The starting design is a nanobody (VHH) set against a helical face of a Clp ATPase C-terminal domain-containing protein from Agromyces. Nothing here comes from measurement: every structure and every effect on binding is predicted.

Target sequence: MRPEFLNRIDEIVLFQKLGASELSQIVRLMLGATATRLAAREVTFEVTDAAVVLLAELGYEPEYGARPLRRVIQREIDDRISDLFVSGALGDGEGVKVDAADGAFVVVPVPRATVELAAAA

Starting nanobody: QVQLVESGGGLVQAGGSLRLSCAASGSISPNSQTGWYRQAPGKQRELVAAINRAGFTDYADSVKGRFTISRDNAKNTVYLQMNSLKPGDTAVYYCNLIELEDDEFEIYWGQGTQVTVSS

Predicted complex (target, then binder):
Amino acid sequence: MRPEFLNRIDEIVLFQKLGASELSQIVRLMLGATATRLAAREVTFEVTDAAVVLLAELGYEPEYGARPLRRVIQREIDDRISDLFVSGALGDGEGVKVDAADGAFVVVPVPRATVELAAAA
Amino acid sequence: QVQLVESGGGLVQAGGSLRLSCAASGSISPNSQTGWYRQAPGKQRELVAAINRAGFTDYADSVKGRFTISRDNAKNTVYLQMNSLKPGDTAVYYCNLIELEDDEFEIYWGQGTQVTVSS
């Protein structure tokens, strides 16, 4: 393999060879950009194992490599978090939890008081 | 280019401890994660533990409380401290490094090191 760069074809082939464990870790790594943006606003970011599994399932399209996963994260996670900020349901210094139930994502704010109690533990 | 050098595997009695090391050479992306995986004969490879550059960790349920992953940023080395070892922990242990840049990723694997836990 030529690891110094990946074109779209090399990325697609590599993505197709991933086991379930590796795919989940790639999902968590891709969520790192979201975590970094939230940390800049002092917002905690929690993602459950169920949400990671659902992201991997919805984002795994072998013909397209990692791009569908990035789009699912943008649509189901990033955009929903942005909506919470715009509506005022989520503010700086609070938290957001991403879960999955019944094949759907659940993105909910976590109040500052709850975040502070968890940090003290 | 990144190269991973594993060490610390071997034979140990049940209840004993081992410390695995995964040293990375070369330039490593800030958006990266190091993981330890294991594969026993006839079983699927499974995640044991992972740690990112910021120090956040993830553990398989089967090793929580017994294994500890840590990193030494100055040495670009990730450690897996394995305590209270059981025969069921017998496997080839692999480290990997996953780097992500602009939605493109690279995966590097170590050669694997055998851990054998005797009863």

Residues are numbered sequentially along each chain, not by an antibody scheme, and belong to the binder unless labelled as target residues. In CDR3, I98, L100, F105 and I107 cover a nonpolar patch formed by target F15, L18, I26, L29, M30 and A66, while D103 makes a salt bridge with target R70. Q33 in CDR1 and D58 in CDR2 hydrogen-bond to target Q25, and D58 also pairs with target R28. The framework joins in, with L47 against target Q25 and Y37, R45 and W109 around target E22.

Each mutant is made from, and compared with, the parent sequence, meaning the best design so far. The parent changes only when a mutant improves on it.

Q: Is S32T/L100F tolerated without loss of predicted affinity?

A: No, a large loss is predicted. In the parent sequence, S32 in CDR1 only grazes target L29, while L100 rests on target L29 and M30. The mutant has no reliable pose, so its contacts cannot be read. An aromatic ring may fit poorly in leucine's place, but the added methyl at 32 could also matter.

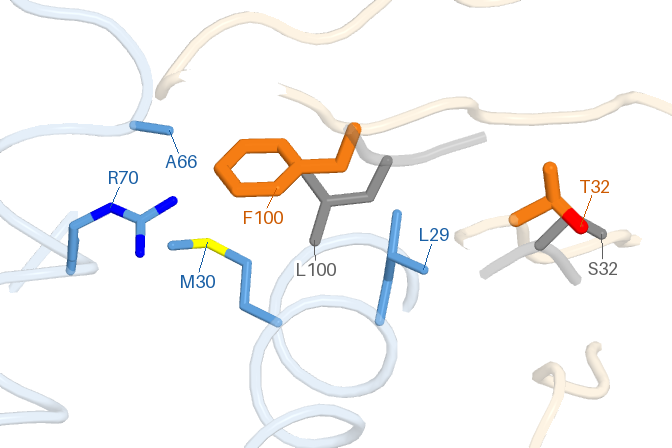
L100F and S32T near target L29, M30, A66 and R70, with old side chains gray, new ones orange and target residues blue. Throughout, dashed lines are the polar contacts of just the one model drawn; the description keeps to bonds found in a majority of the models.

Q: Is predicted binding worse or better with L100F/F105L?

A: Much worse. The parent has L100 on target L29 and M30, and F105 on target F15, I26 and A66. Once they trade side chains, no convincing placement is found. The composition is unchanged, which suggests that this patch needs particular shapes in particular places.

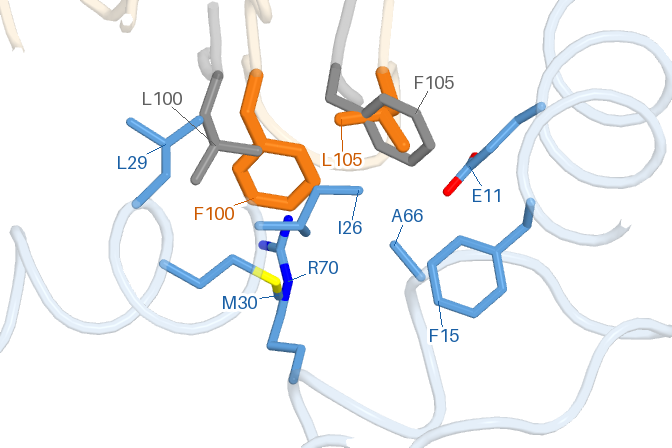
F105L and L100F beside target F15, I26, L29, M30 and A66.

Q: Is Q33N/T34N/D103E expected to increase affinity for the target?

A: Yes, an increase is expected, and this mutant becomes the parent sequence. Like Q33, the shorter N33 hydrogen-bonds to target Q25, but it also bonds to that residue's backbone and reaches target L29. N34 brushes target Q25, whereas T34 had no lasting contact. The longer E103 keeps the salt bridge to target R70, lies against target R67 and forms a backbone-to-backbone hydrogen bond with target A66.

The binder shifts, so that Y37 and N96 now hydrogen-bond to target Q25, and Y37 also to the backbone of target S21. L47 and D58 give up their contacts with target Q25, and L100 loosens from target L29. The richer hydrogen-bond network plausibly explains the gain, though no single mutation can be credited.

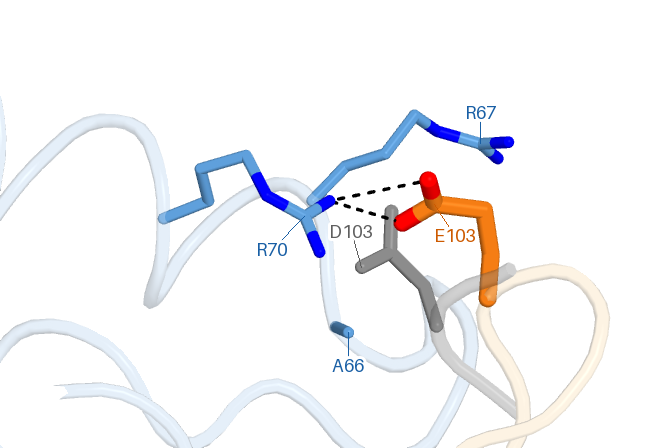
D103E with target A66, R67 and R70, the old binder overlaid on the new pose.

Q: Would N31Q/F105M likely compromise the binder's modelled hold on the target?

A: Yes, severely. Position 31 in CDR1 touches the target only lightly with either amide. F105, however, spans target I26, M30, G65 and A66, whereas M105 reaches just target F15 and I26. The pose moves, and E103 loses target A66 and R67. A flexible methionine probably cannot brace this region as a broad ring does.

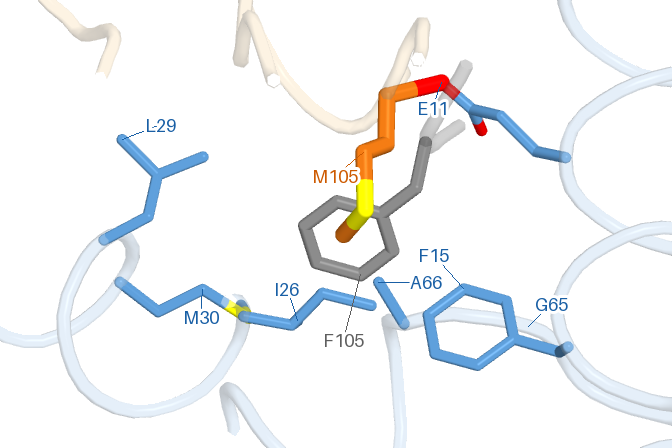
F105M among target F15, I26, M30, G65 and A66.

Q: Assess whether N31S/G35P/L100I damages predicted binding.

A: It does; binding is expected to suffer. S31 skims target L29, as N31 did. P35 presses on target Q25, which G35 hardly met, and I100 sits closer to target L29 and M30 than L100. Yet Y37 and N96 lose their hydrogen bonds to target Q25. Proline may disturb that polar network, at a cost the extra packing does not repay.

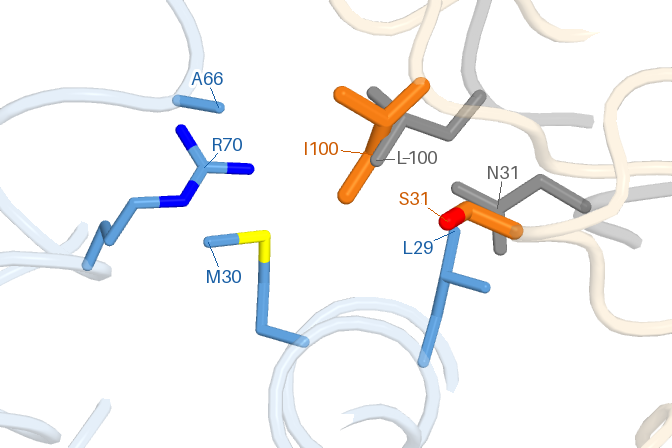
L100I and N31S near target L29, M30, A66 and R70.

Q: How would you describe the predicted impact of N33L/E103M on binding?

A: Strongly negative, most likely. In the parent, N33 hydrogen-bonds to target Q25 and E103 pairs with target R70. Leucine and methionine are roughly similar in size to the residues they replace but cannot supply those interactions, which may be why no dependable pose emerges.

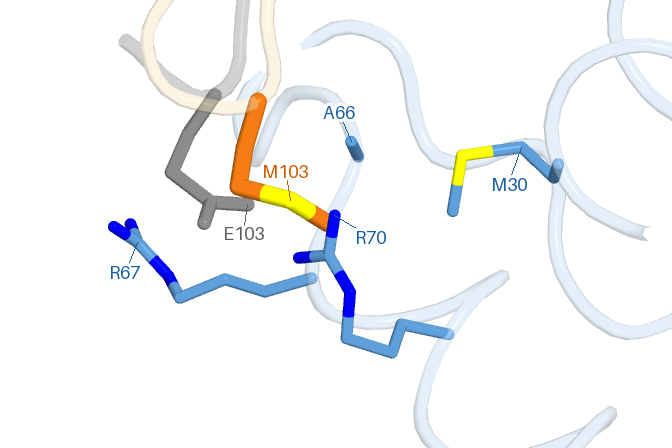
E103M overlaid on the parent's pose, with target M30, A66, R67 and R70.

Q: Is G35N/D58G/L100F tolerated without loss of predicted affinity?

A: No, predicted affinity falls sharply, and the binding position is uncertain. Glycine at 58 cannot keep the salt bridge to target R28, and asparagine at 35 adds bulk beside target Q25. A ring also replaces L100, which lightly touches target L29, M30, A66 and R70. Any of the three could be responsible.

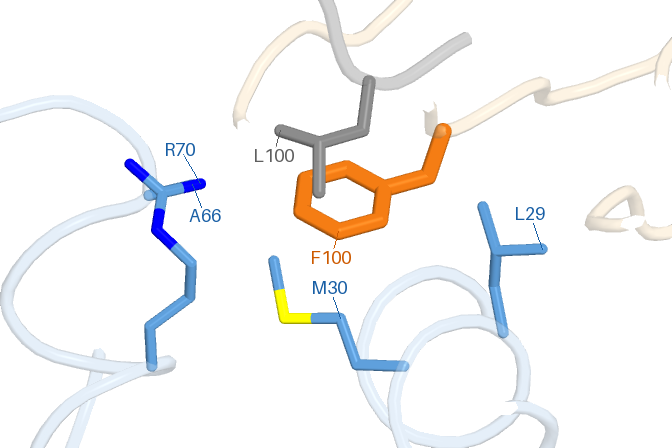
L100F facing target L29, M30, A66 and R70.

Q: Is predicted binding worse or better with N33H/I107T?

A: Far worse, with no trustworthy pose. Histidine can hydrogen-bond, but its ring may not reproduce the fit of N33 against target Q25 and L29. Threonine offers less surface than I107 for covering target L18. The two effects cannot be separated.

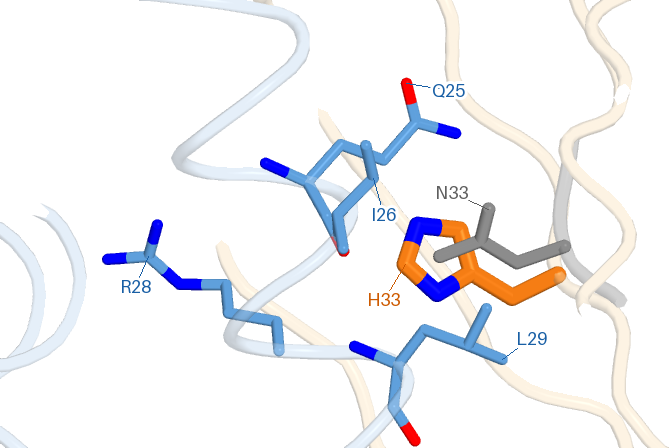
N33H next to target Q25, I26, R28 and L29.

Q: Is N96T/E103Y expected to increase affinity for the target?

A: No; a decrease is expected. N96 in CDR3 hydrogen-bonds to target Q25, which T96 merely grazes. Y103 still lies on target R67 and R70 but lacks both the salt bridge and the backbone bond to target A66. As the binder shifts, N33 also loses its bonds to target Q25. Packing against the arginines seems a poor exchange for these polar links.

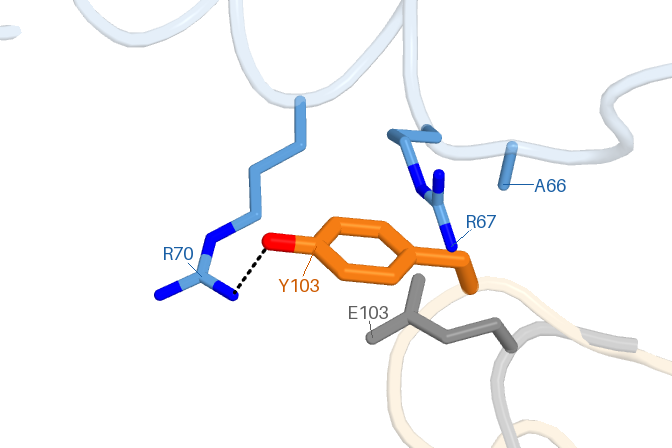
E103Y alongside target A66, R67 and R70.

Q: Would N33H/L100F/F105L likely compromise the binder's modelled hold on the target?

A: Yes, badly. The mutant alters the N33 amide at target Q25, enlarges L100 and shrinks F105, which covered target I26, M30, G65 and A66. It finds no credible pose. The swap at 100 and 105 also fares poorly in the starting design, so N33H need not be the cause.

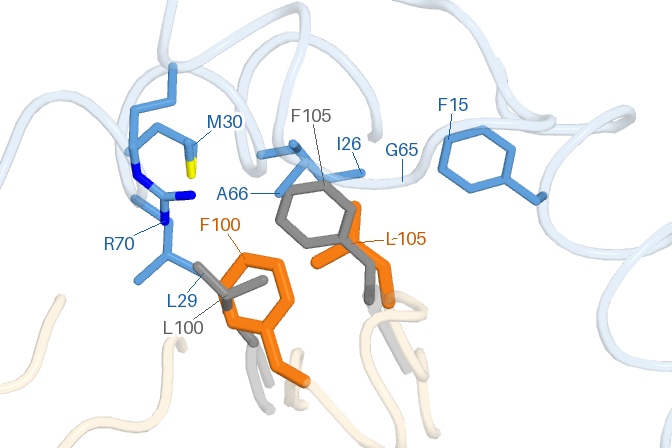
F105L and L100F overlaid on the parent's pose, with target I26, L29, M30, G65 and A66.

Q: Assess whether N34M/I98L/F105A damages predicted binding.

A: It does; the expected damage is large. M34 loses the faint contact of N34 with target Q25, while L98 meets the same target Q25, I26 and L29 as I98. A105 keeps only target I26, giving up target M30, G65 and A66. The pose shifts, and N33 and Y37 lose hydrogen bonds to the target backbone. The missing ring is the likeliest cause.

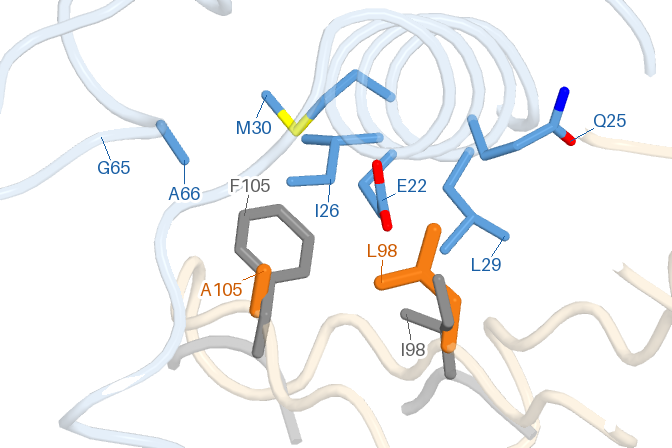
F105A and I98L with target Q25, I26, L29, M30, G65 and A66.

Q: How would you describe the predicted impact of S32N/L100R/E103L on binding?

A: Very negative, most likely, and no pose can be relied on. S32 only skims target L29, so the CDR3 mutations are easier to interpret. L103 removes the acid that pairs with target R70, and R100 brings a positive charge near that same arginine. Together they may turn attraction into repulsion.

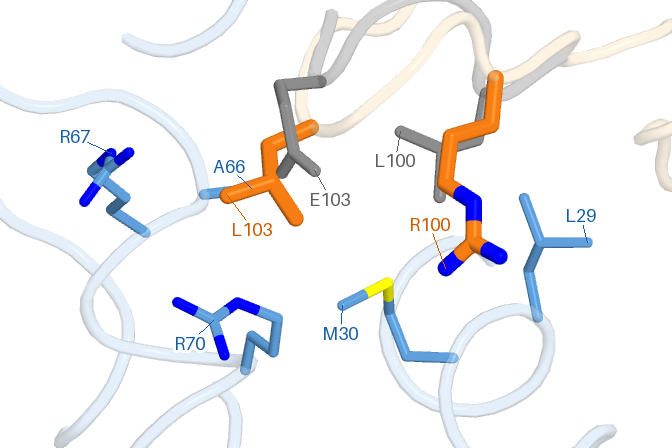
E103L and L100R near target L29, M30, A66, R67 and R70.

Q: Is N31I tolerated without loss of predicted affinity?

A: Yes, and predicted affinity even improves, so N31I enters the parent sequence. N31 barely reaches target L29, whereas I31 packs against it. L100 also settles on target A66, although N33 packs less on target Q25 and E103 leaves target R67. As the only mutation, N31I earns the credit, probably because a hydrophobic side chain suits a leucine neighbor better than an amide does.

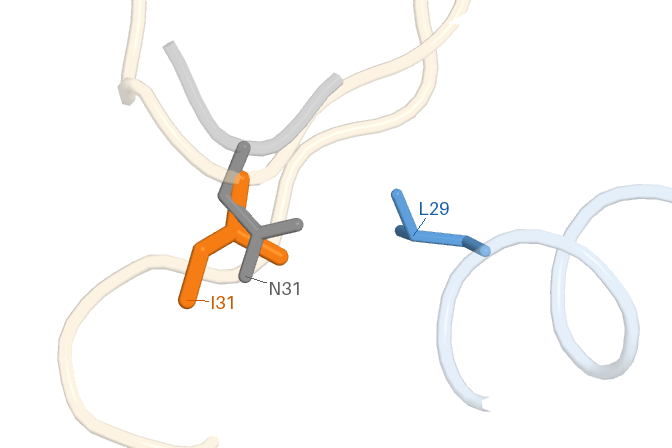
N31I beside target L29.

Q: Is predicted binding worse or better with I31D/N33A/I98V?

A: Worse. D31 barely meets target L29, where I31 packed. A33 has no amide to hydrogen-bond with target Q25, and the shorter V98 keeps target Q25 but loses target I26. Y37 also drops a hydrogen bond to the backbone of target E22. Each mutation thins the contact with the same helix, so the cost may be shared.

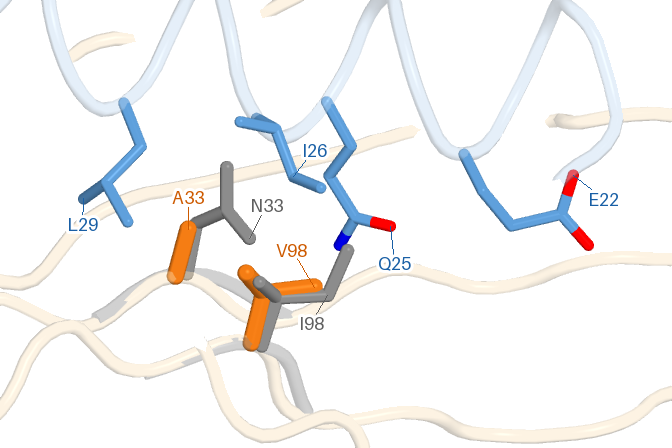
I98V and N33A facing target E22, Q25, I26 and L29.

Q: Is N34D/F105N expected to increase affinity for the target?

A: No; a steep decrease is expected, and the pose is unresolved. N34 is peripheral to target Q25, but F105 in this parent contacts target I26, L29, M30, Y60, G65 and A66. A small polar amide probably cannot fill so broad and nonpolar a site, though the new charge at 34 may contribute.

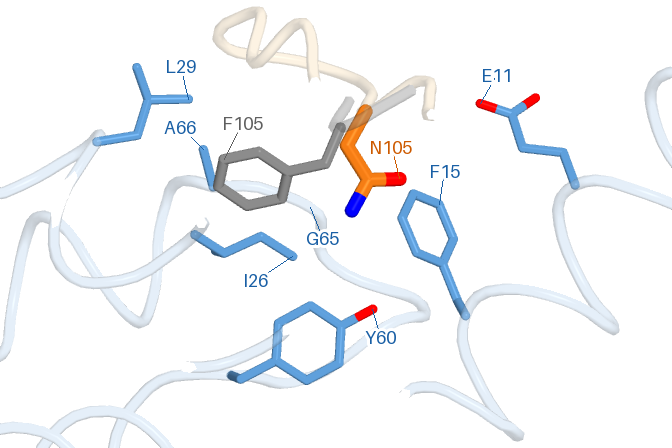
F105N overlaid on the parent's pose, with target I26, L29, Y60, G65 and A66.

Q: Would S32E/D58N likely compromise the binder's modelled hold on the target?

A: Yes, the hold probably weakens. E32 loses the slight touch of S32 on target L29. N58 still rests against target R28 but, being neutral, cannot form the salt bridge that D58 did. The lost charge pair is the more apparent explanation, although it is not tested alone.

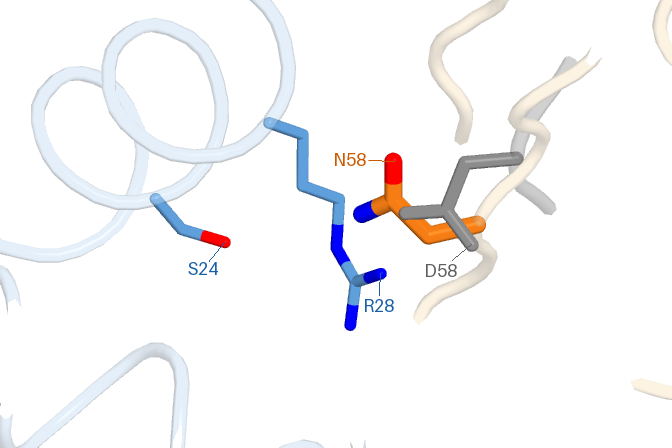
D58N near target S24 and R28.

Q: Assess whether N33Y/F56H/N96S damages predicted binding.

A: It does; binding is expected to suffer greatly, with no clear pose. N33 and N96 both hydrogen-bond to target Q25 in the parent, and a bulky tyrosine and a short serine are unlikely to preserve that geometry. H56 also makes the CDR2 ring that rests on target A35 more polar.

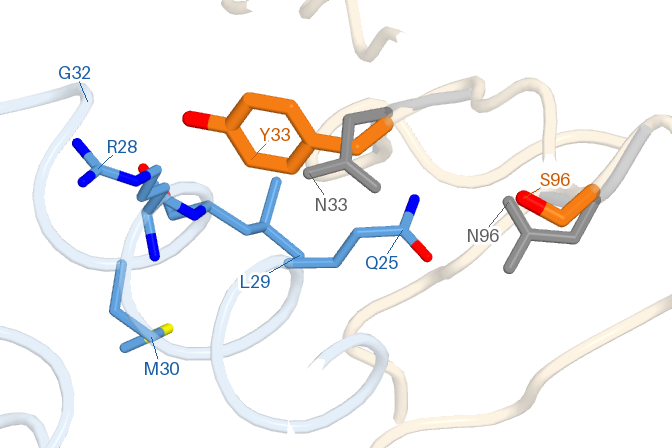
N33Y and N96S overlaid on the parent's pose, with target Q25, R28, L29 and G32.

Q: How would you describe the predicted impact of A54N/I107F on binding?

A: Positive, most likely, and both mutations pass into the parent sequence. A54 in CDR2 has no persistent contact, whereas N54 hydrogen-bonds to the backbone of target G32. F107 keeps the contact of I107 with target L18 and extends to target I26. N52 gains a bond to the backbone of target R28 and I98 packs on target L29, while N33 trades its backbone bond at target Q25 for closer packing. Either mutation, or both, could drive the gain.

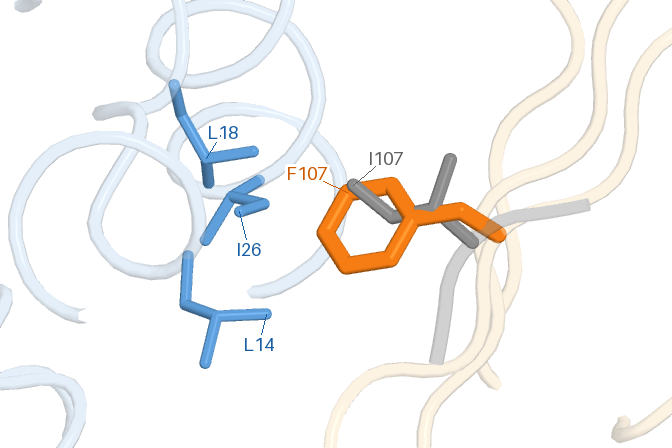
I107F among target L14, L18 and I26.

Q: Is N52S/F107H tolerated without loss of predicted affinity?

A: Yes, predicted affinity even rises, making this the parent sequence. S52 in CDR2 gives up the hydrogen bond of N52 to the backbone of target R28, and H107 keeps target L18 but not target I26. N54 now packs on target G32, while R45 loses its salt bridge to target E22 and L47 leaves target Q25. These changes are mostly losses and do not explain the improvement.

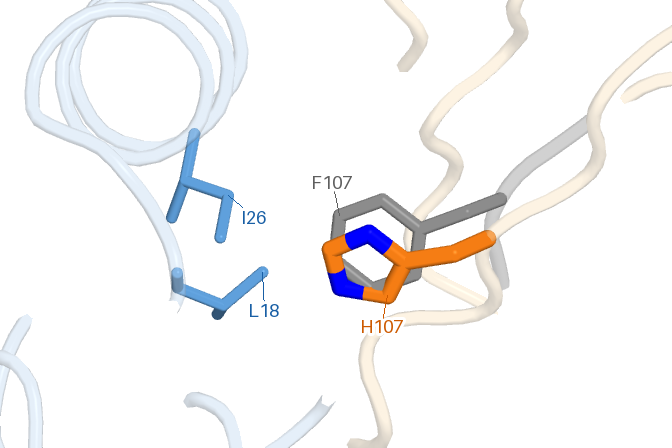
F107H beside target L18 and I26.

The N52S/F107H mutant is the best design overall. It differs from the start by N31I/Q33N/T34N/N52S/A54N/D103E/I107H, has a confidently modelled interface and is predicted to bind far better.

Final nanobody: QVQLVESGGGLVQAGGSLRLSCAASGSISPISNNGWYRQAPGKQRELVAAISRNGFTDYADSVKGRFTISRDNAKNTVYLQMNSLKPGDTAVYYCNLIELEDEEFEHYWGQGTQVTVSS

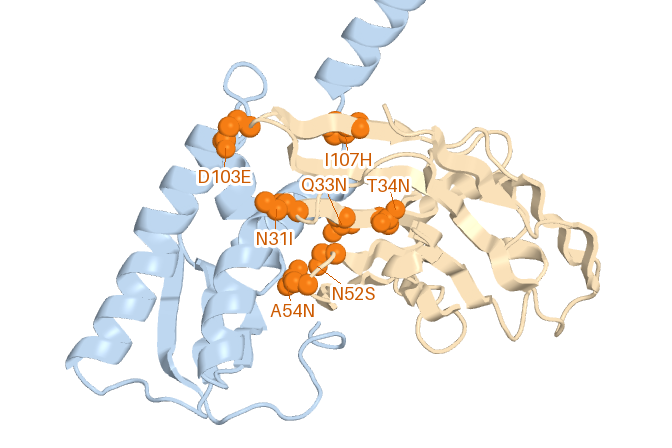
The whole final complex, with the target pale blue, the binder pale orange and side chains that differ from the start as orange spheres.

For this target, the predictions favor a polar network beside closely fitted hydrophobic packing. Target Q25 is the polar center, hydrogen-bonded by N33, Y37 and N96, so short amides suit 33 and 96. Next to it, F105 covers target I26, L29, M30, Y60, G65 and A66, supported by I98 and L100. Isoleucine at 31, against target L29, is the only mutation shown to help on its own. An acid at 103, glutamate in the best design, pairs with target R70.

Around the edges, Y37 and W109 lie on target E22, N54 on target G32, and F56 on target R28, A35 and F45. Position 107 covers target L18 with isoleucine, phenylalanine or histidine. Aspartate is the safer choice at 58, although its salt bridge to target R28 is not among the final contacts.

The predictions argue against replacing F105, putting phenylalanine or arginine at 100, removing the charge at 103, or giving up the amides at 33 and 96. These warnings all come from combined mutations, so the recurring patterns deserve more weight than any one substitution.